# Reading substitutions in a minibinder against an ADR1-like protein

Target, from the ADR1-like disease resistance protein of Cryptomeria japonica: MPSALSLSITNCHLLQNLPYDLGNISQLRILMLSALPGLKELPVSIGKLEELEYLDISVCERLKELPKEIGQLKKLREFDTRGCSRLRRLPTAVCELSSLKLVVCDEKIGKQWMRAKNISIPELTVEIVEARFSLEWLDD

Starting binder, 72 residues: MIRRIVNRDRMLFNNEGLSEEEMEELLRLAEKIFGPEARPALDEVRERVRRGERPREVEVYWDGERFRPIVR

In silico complex, binder last:
């Protein structure tokens, strides 16, 4: 049996958009889009990734919203959104992520994930991570 | 400073078991993401696959001067 197909795109500071063709990789089970500081949005084609089980968009600091098509990811089990400092509102479509077992998120979005859990995803664990903060620590 | 990240623009596929056709689809995506400057590195991956290699993992990264492939 083949192992799960995964794709990781990291630290591409000039990348501002992901091509629509990303959604054509229909067998993709693992997608990591980490530390993409210029990325402002995910392509609506993200919803075509019907086999996707794990999505990591951590440290995409300019990402302000998720497309409603995110709700089409019916096999998504884990979703890591930590460090998306501008992500303040979730689309209501996140309630459609019926297989979601774990979301990792910053404090500011945690109440919205808890609301989605309470409305439609009772098995969901919402893991809220404290902002890596104290800039004084970073200056040590 | 030696621990400084030397690979700032990086794409990694974990693709054990992909057909040649599926690999080509991923390589075309990589070219759209990184642009034509990545073509020589992607062509090297294509050639290795044409010769019969079945990589479990393909990485394409910018080394400061050009895109380089790592094929495992």
């Amino acid at each position: 049996m083949p192992s799960a197909l995964s794709l990781s795109i990291t630290n591409c500071h000039l990348l501002q958009n992901l091509p629509y063709d990303l959604g054509n990789i229909s067998q993709l089970r693992i997608l990591m889009l980490s530390a993409l500081p210029g990325l402002k949005e995910l392509p609506v084609s993200i919803g075509k990734l019907e086999e996707l089980e794990y999505l990591d968009i951590s440290v995409c600091e300019r990402l302000k919203e998720l497309p409603k098509e995110i709700g089409q990811l019916k096999k998504l089990r884990e979703f890591d959104t930590r460090g998306c400092s501008r992500l303040r509102r979730l689309p209501t479509a996140v309630c459609e992520l019926s297989s979601l077992k774990l979301v990792v998120c910053d404090e500011k979005i945690g109440k919205q994930w808890m609301r989605a859990k309470n409305i439609s995803i009772p098995e969901l664990t919402v893991e809220i991570v404290e902002a890596r903060f104290s800039l004084e620590w970073l200056d040590d | 400073m030696i621990r400084r990240i030397v690979n700032r623009d990086r794409m990694l596929f974990n693709n054990e078991g992909l057909s040649e056709e599926e690999m080509e689809e991923l390589l075309r995506l990589a070219e759209k993401i990184f642009g034509p400057e990545a073509r020589p590195a992607l062509d090297e991956v294509r050639e290795r696959v044409r010769r019969g290699e079945r990589p479990r993992e393909v990485e394409v990264y910018w080394d400061g001067e050009r895109f380089r492939p790592i094929v495992r």

The target site includes a strand from S6 to T10, the loops on either side, and a stretch from P19 to Q27 containing a short helix. The binder's first strand pairs with the target strand, and its first helix lies alongside.

All structures and binding changes here are computed, not measured. Each variant is built on the current lead, the best design so far, and replaces it only if predicted to bind better. Substitutions always refer to the binder.

## 1. N15L+K32Y+I33L

How does N15L+K32Y+I33L compare with the starting design in affinity?

Prediction: It falls far short, and no reliable pose emerges.

In the starting binder, strand residue N15 grazes target L5. On the helix, K32 lies against target P19 and forms a salt bridge with D21, while I33 rests on target L15 and P19. Tyrosine cannot supply lysine's charge, and leucine branches differently from isoleucine, but no single substitution can be blamed.

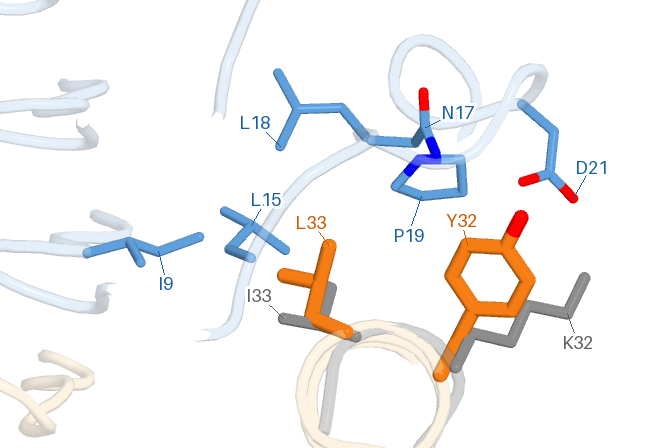
I33L and K32Y near target L15, P19 and D21, with old side chains gray, new ones orange and target residues blue. In every panel, a dashed line is a polar contact in that particular model; only those that persist from model to model count as bonds in the text.

## 2. R8G+L26V

Could R8G+L26V weaken the interaction with the target?

Prediction: Yes, it likely weakens it.

Binder loop position 8 brushes target T10 and N11 as either residue, and helix position 26 keeps its contact with target I25. The contacts leave the loss unexplained, though glycine may loosen the loop and valine suits a helix less well than leucine.

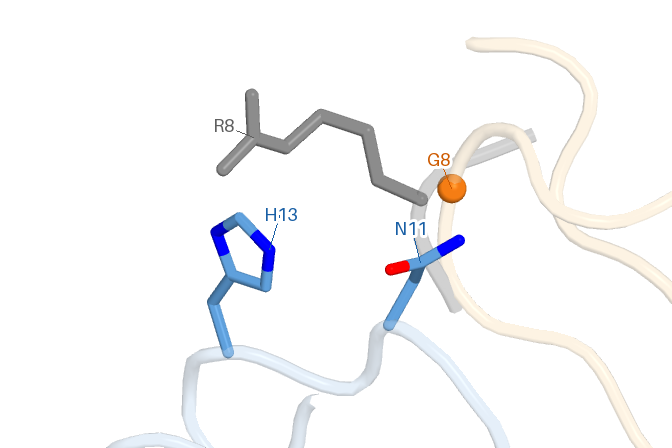
R8G beside target N11 and H13.

## 3. E25Q

Does E25Q improve or worsen binding?

Prediction: It improves it, and becomes the current lead.

On the binder helix, E25 only skims target N24. Glutamine hydrogen-bonds to that residue's backbone and settles against target I25. Its neutral amide can donate a hydrogen bond, which a charged glutamate cannot, and this plausibly explains the gain.

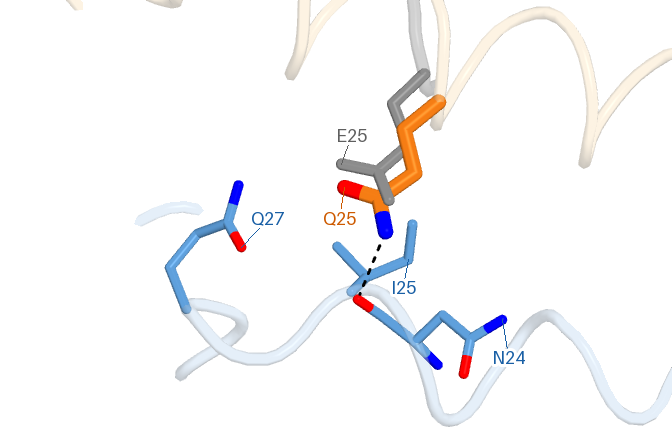
E25Q with target N24, I25 and Q27.

## 4. M11S

Does M11S make the binder stick better?

Prediction: No, it makes binding much worse, leaving no dependable pose.

M11 reaches from the binder strand onto target L7. Small, polar serine offers little to a leucine, so the loss suggests that the paired strands need hydrophobic bulk here.

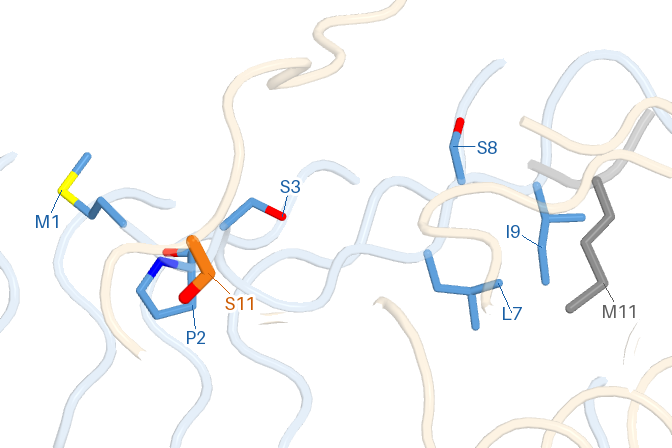
M11S laid onto the earlier pose, near target L7, S8 and I9.

## 5. R4P

How does R4P compare with the current lead in affinity?

Prediction: It matches the lead closely and is not kept.

Neither residue makes a lasting target contact from this binder loop, which apparently tolerates both the lost charge and proline's stiffer backbone.

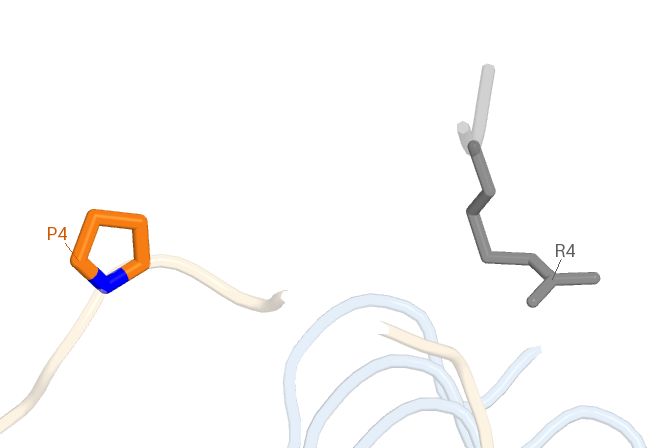
R4P, with the old binder laid onto the new pose and no target residue near enough to draw.

## 6. N14S

Could N14S weaken the interaction?

Prediction: Unlikely; it should strengthen it, and N14S is carried forward.

Binder strand position 14 pairs with target S6 through a backbone hydrogen bond before and after. Elsewhere, binder D9 loses a hydrogen bond to the backbone of target H13. These contacts do not account for the gain; serine may simply suit the strand better than asparagine.

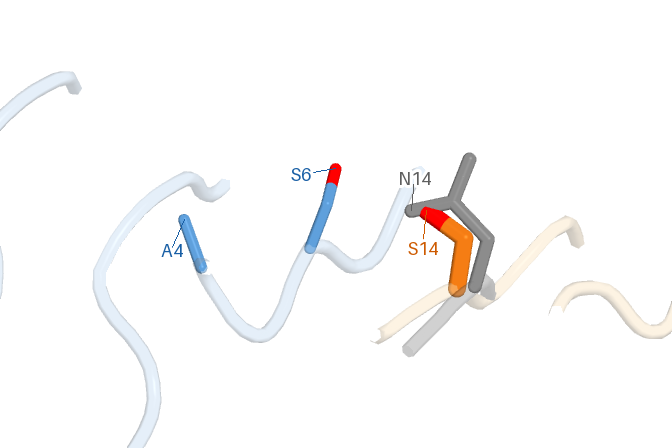
N14S next to target A4 and S6.

## 7. L29G

Does L29G improve or worsen binding?

Prediction: It worsens it sharply, and the pose becomes uncertain.

L29 extends from the binder helix onto target P19 and L22. Glycine removes that hydrophobic side chain and also tends to destabilize helices, so both packing and fold probably suffer.

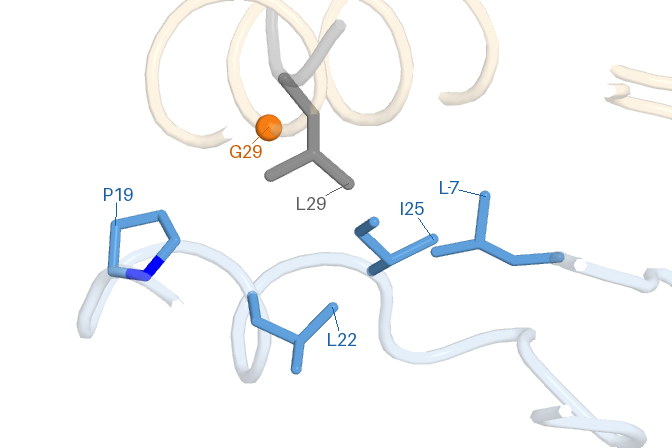
L29G among target L7, P19, L22 and I25.

## 8. D9E

Does D9E help the binder hold the target?

Prediction: No, it makes binding worse.

D9, in the binder loop before the strand, sits against target C12. Glutamate leaves C12 and only grazes target T10 and N11, while binder M11 loses contact with target I9. The charge is unchanged, so the extra length seems to be the problem.

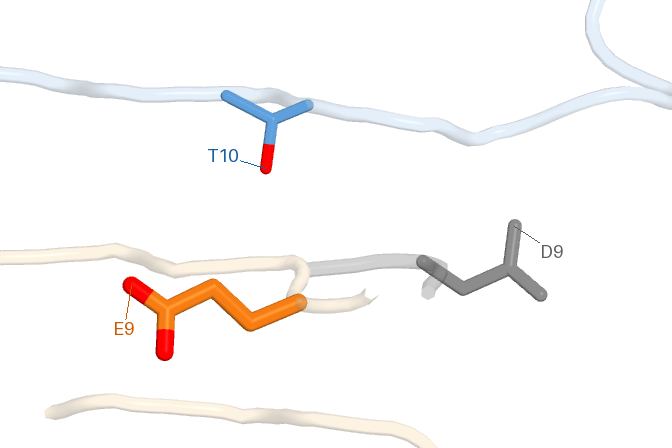
D9E near target T10, with the old binder laid onto the new pose.

## 9. R8V

How does the affinity of R8V compare with the current lead's?

Prediction: It falls short of the lead.

In the binder loop, R8 brushes target N11, and valine touches T10 and N11 just as lightly. Binder L29 gains contact with target D21. None of this clearly explains the decline.

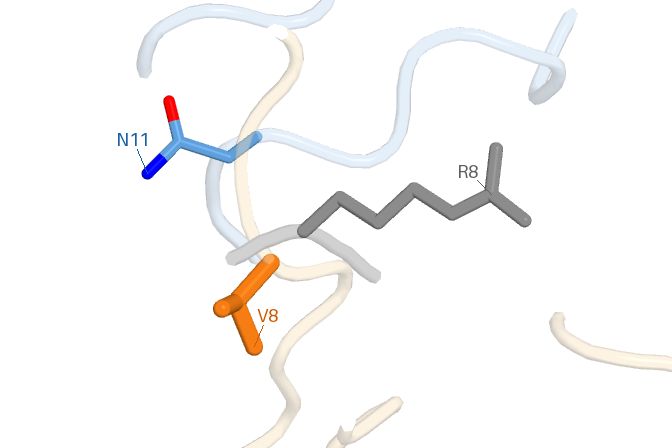
R8V beside target N11.

## 10. I33V

Could I33V weaken the interaction?

Prediction: Unlikely; it should strengthen it, making this the current lead.

On the binder helix, I33 meets target L15 and P19, whereas valine meets target I9 and L15. Losing a methyl group may let it nestle closer to the target strand. Binder R3 also gains a salt bridge with target D56, though it nears the like-charged R82, so the benefit may not be wholly local.

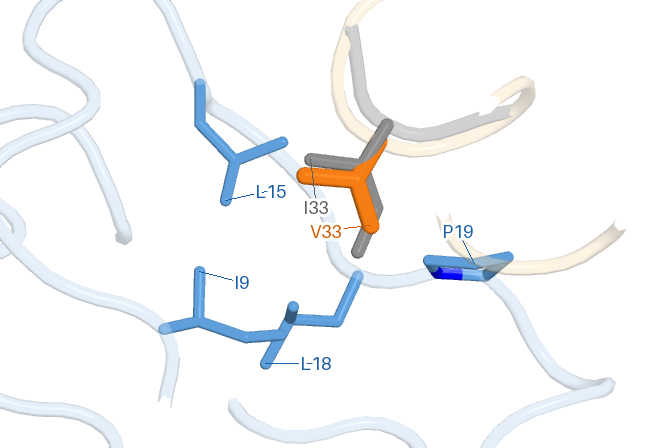
I33V among target I9, L15, L18 and P19.

## 11. K32L

Does K32L improve or worsen binding?

Prediction: It worsens it.

Leucine still lies against target P19 and D21, but cannot form lysine's salt bridge with D21, the likely cost. Farther off, binder N7 gains contact with target H13, and binder R3 loses both its bridge to target D56 and its proximity to R82.

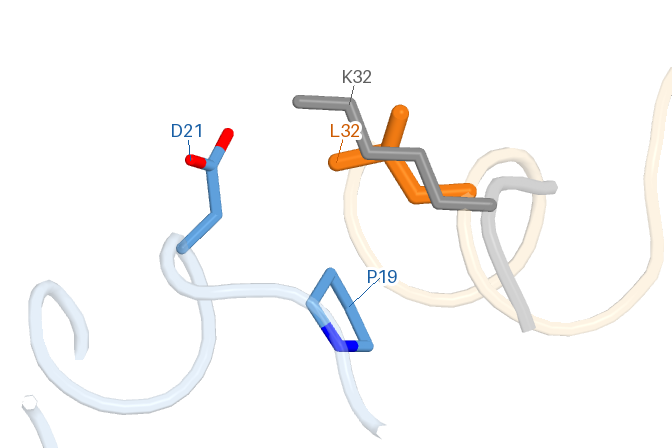
K32L facing target P19 and D21.

## 12. R3Y

Does R3Y make the binder stick better?

Prediction: No, it makes binding much worse.

From the binder's N-terminal loop, R3 forms salt bridges with target D56 and D80, hydrogen-bonds to S58, and lies against R82 despite their shared charge. Tyrosine holds no stable contact. Losing this polar network is a plausible cause, although R3's partners vary between models.

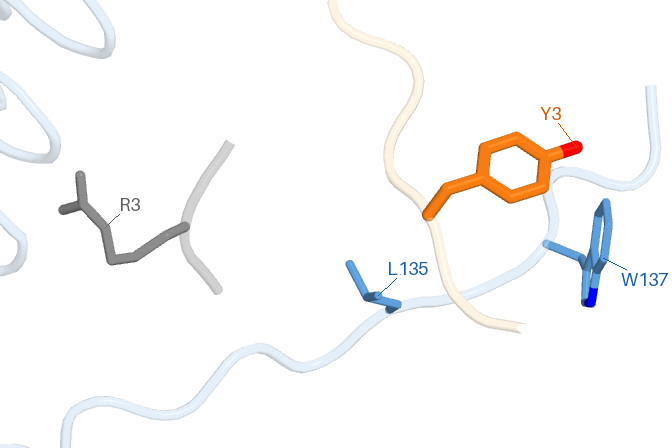
R3Y near target L135 and W137, with the old binder laid onto the new pose.

## 13. M11L+L12S

How does M11L+L12S compare with the current lead in affinity?

Prediction: It outperforms the lead, and both substitutions are kept.

On the binder strand, M11 contacts target L7, while leucine covers both L7 and I9. Position 12 retains its backbone hydrogen bond with target S8, and binder R3 loses its bridge to target D56. Broader hydrophobic packing would fit the poor result for M11S, but the credit cannot be divided between these two substitutions.

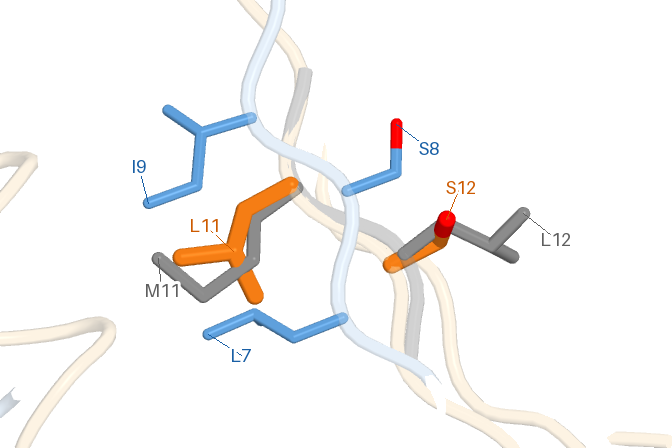
M11L and L12S along target L7, S8 and I9.

## 14. E22N

Could E22N weaken the interaction?

Prediction: Yes, it likely weakens it.

Binder helix residue E22 rests against target Q27 and hydrogen-bonds to it. The shorter asparagine only skims Q27 and L5, apparently giving up one interaction without securing another.

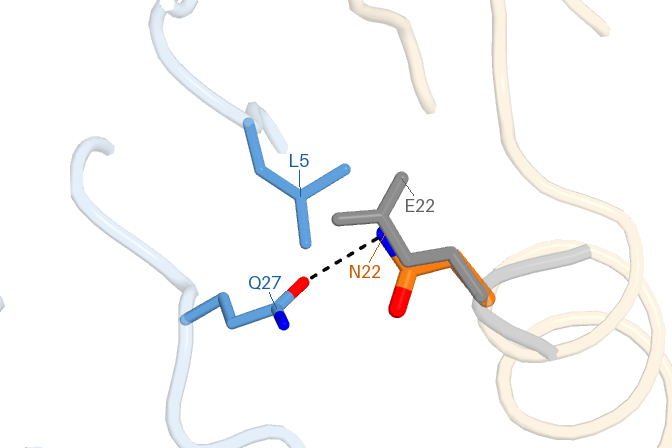
E22N with target L5 and Q27.

## 15. I2P

Does I2P improve or worsen binding?

Prediction: Neither; it looks neutral, and the current lead stands.

Near the binder's N-terminus, I2 faintly touches target E136 and L138, and proline makes no persistent contact. Those light touches seem to contribute little.

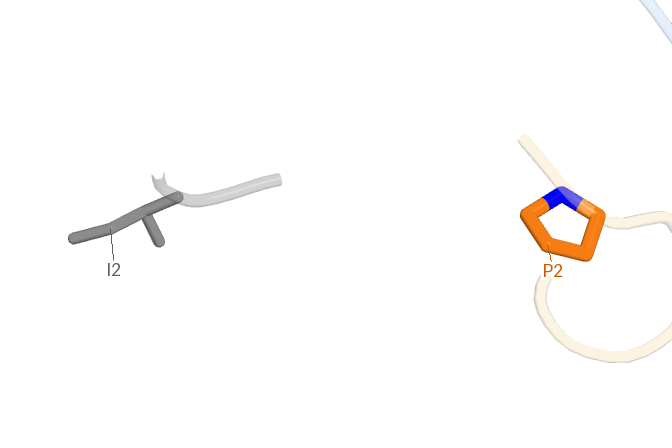
I2P, with the old binder laid onto the new pose and no target residue within drawing range.

## 16. R8V+L18I+E22L

Does R8V+L18I+E22L help the binder hold the target?

Prediction: Yes, it improves binding, and all three are carried forward.

Binder position 8 goes from grazing target T10 and N11 to a backbone hydrogen bond with N11. Loop position 18 loses its faint contact with target L5. Position 22 trades its hydrogen bond with target Q27 for packing against L5, a natural partner for leucine. R8V alone fared worse on an earlier lead, so context may matter, and the gain belongs to the combination.

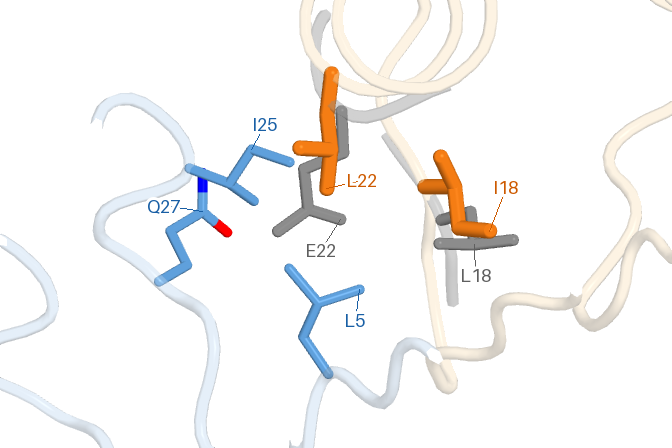
E22L and L18I near target L5, I25 and Q27.

## 17. R4S+F13Y

How does R4S+F13Y compare with the current lead in affinity?

Prediction: It falls far short, and the binder adopts a different pose.

Binder strand residue F13 lies on target L7, but tyrosine keeps no regular contact. Position 4, previously free of the target, now brushes target S8. Since position 4 tolerated proline, an added hydroxyl beside hydrophobic L7 is the likelier culprit, though neither substitution is tested alone.

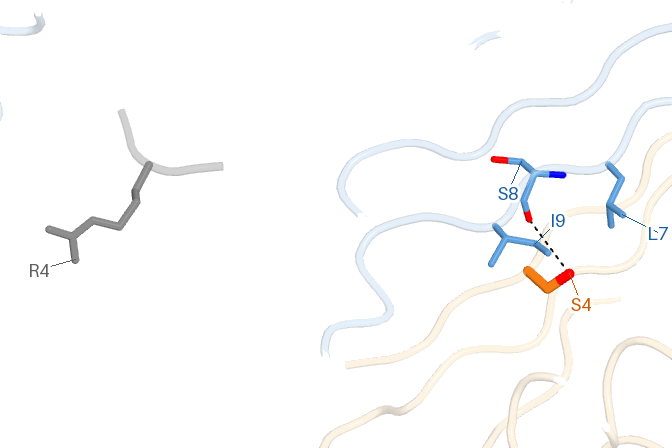
R4S near target L7, S8 and I9, with the old binder laid onto the new pose.

## 18. I2M

Could I2M weaken the interaction?

Prediction: Unlikely; it should stay similar, so the lead is unchanged.

Neither residue engages the target consistently. As with proline, the side chain at this loop position seems to matter little.

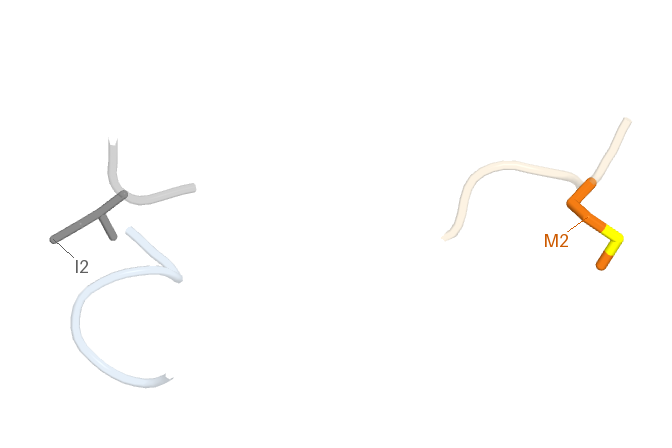
I2M, with the old binder laid onto the new pose and no target residue close enough to show.

## What the predictions favor for this target

The best design is variant 16: MIRRIVNVDRLSFSNEGISEELMEQLLRLAEKVFGPEARPALDEVRERVRRGERPREVEVYWDGERFRPIVR

It carries R8V+M11L+L12S+N14S+L18I+E22L+E25Q+I33V. Its interface is modelled with confidence, and its predicted binding is far better than the starting design's.

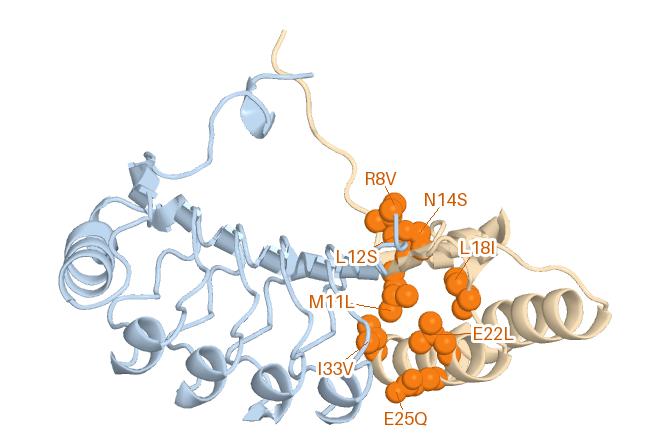
The final complex, with the target pale blue, the binder pale orange and side chains that differ from the start as orange spheres.

The predictions favor a strand whose positions 10, 12 and 14 pair through the backbone with target T10, S8 and S6; serine serves at 12 and 14. Between them, positions 11 and 13 call for hydrophobic side chains, here leucine over target L7 and I9 and phenylalanine over L7.

The binder helix extends this hydrophobic surface. Its L22 meets target L5, L26 meets target I25, L29 meets target P19 and L22, and the compact V33 fits against target I9, L15 and P19. Polar contacts border it: binder Q25 bonds to the backbone of target N24, K32 pairs with target D21, and the short D9 reaches target C12 and H13. Arginine is favored over tyrosine at binder position 3, although it finally touches only target D140. Position 2 is permissive, and position 4 accepts proline.

The models argue against stripping hydrophobic bulk from binder positions 11 or 29, removing the charge at 32, lengthening D9 or placing asparagine at 22. Tyrosine at 13 is also suspect, though that evidence comes from a combined variant.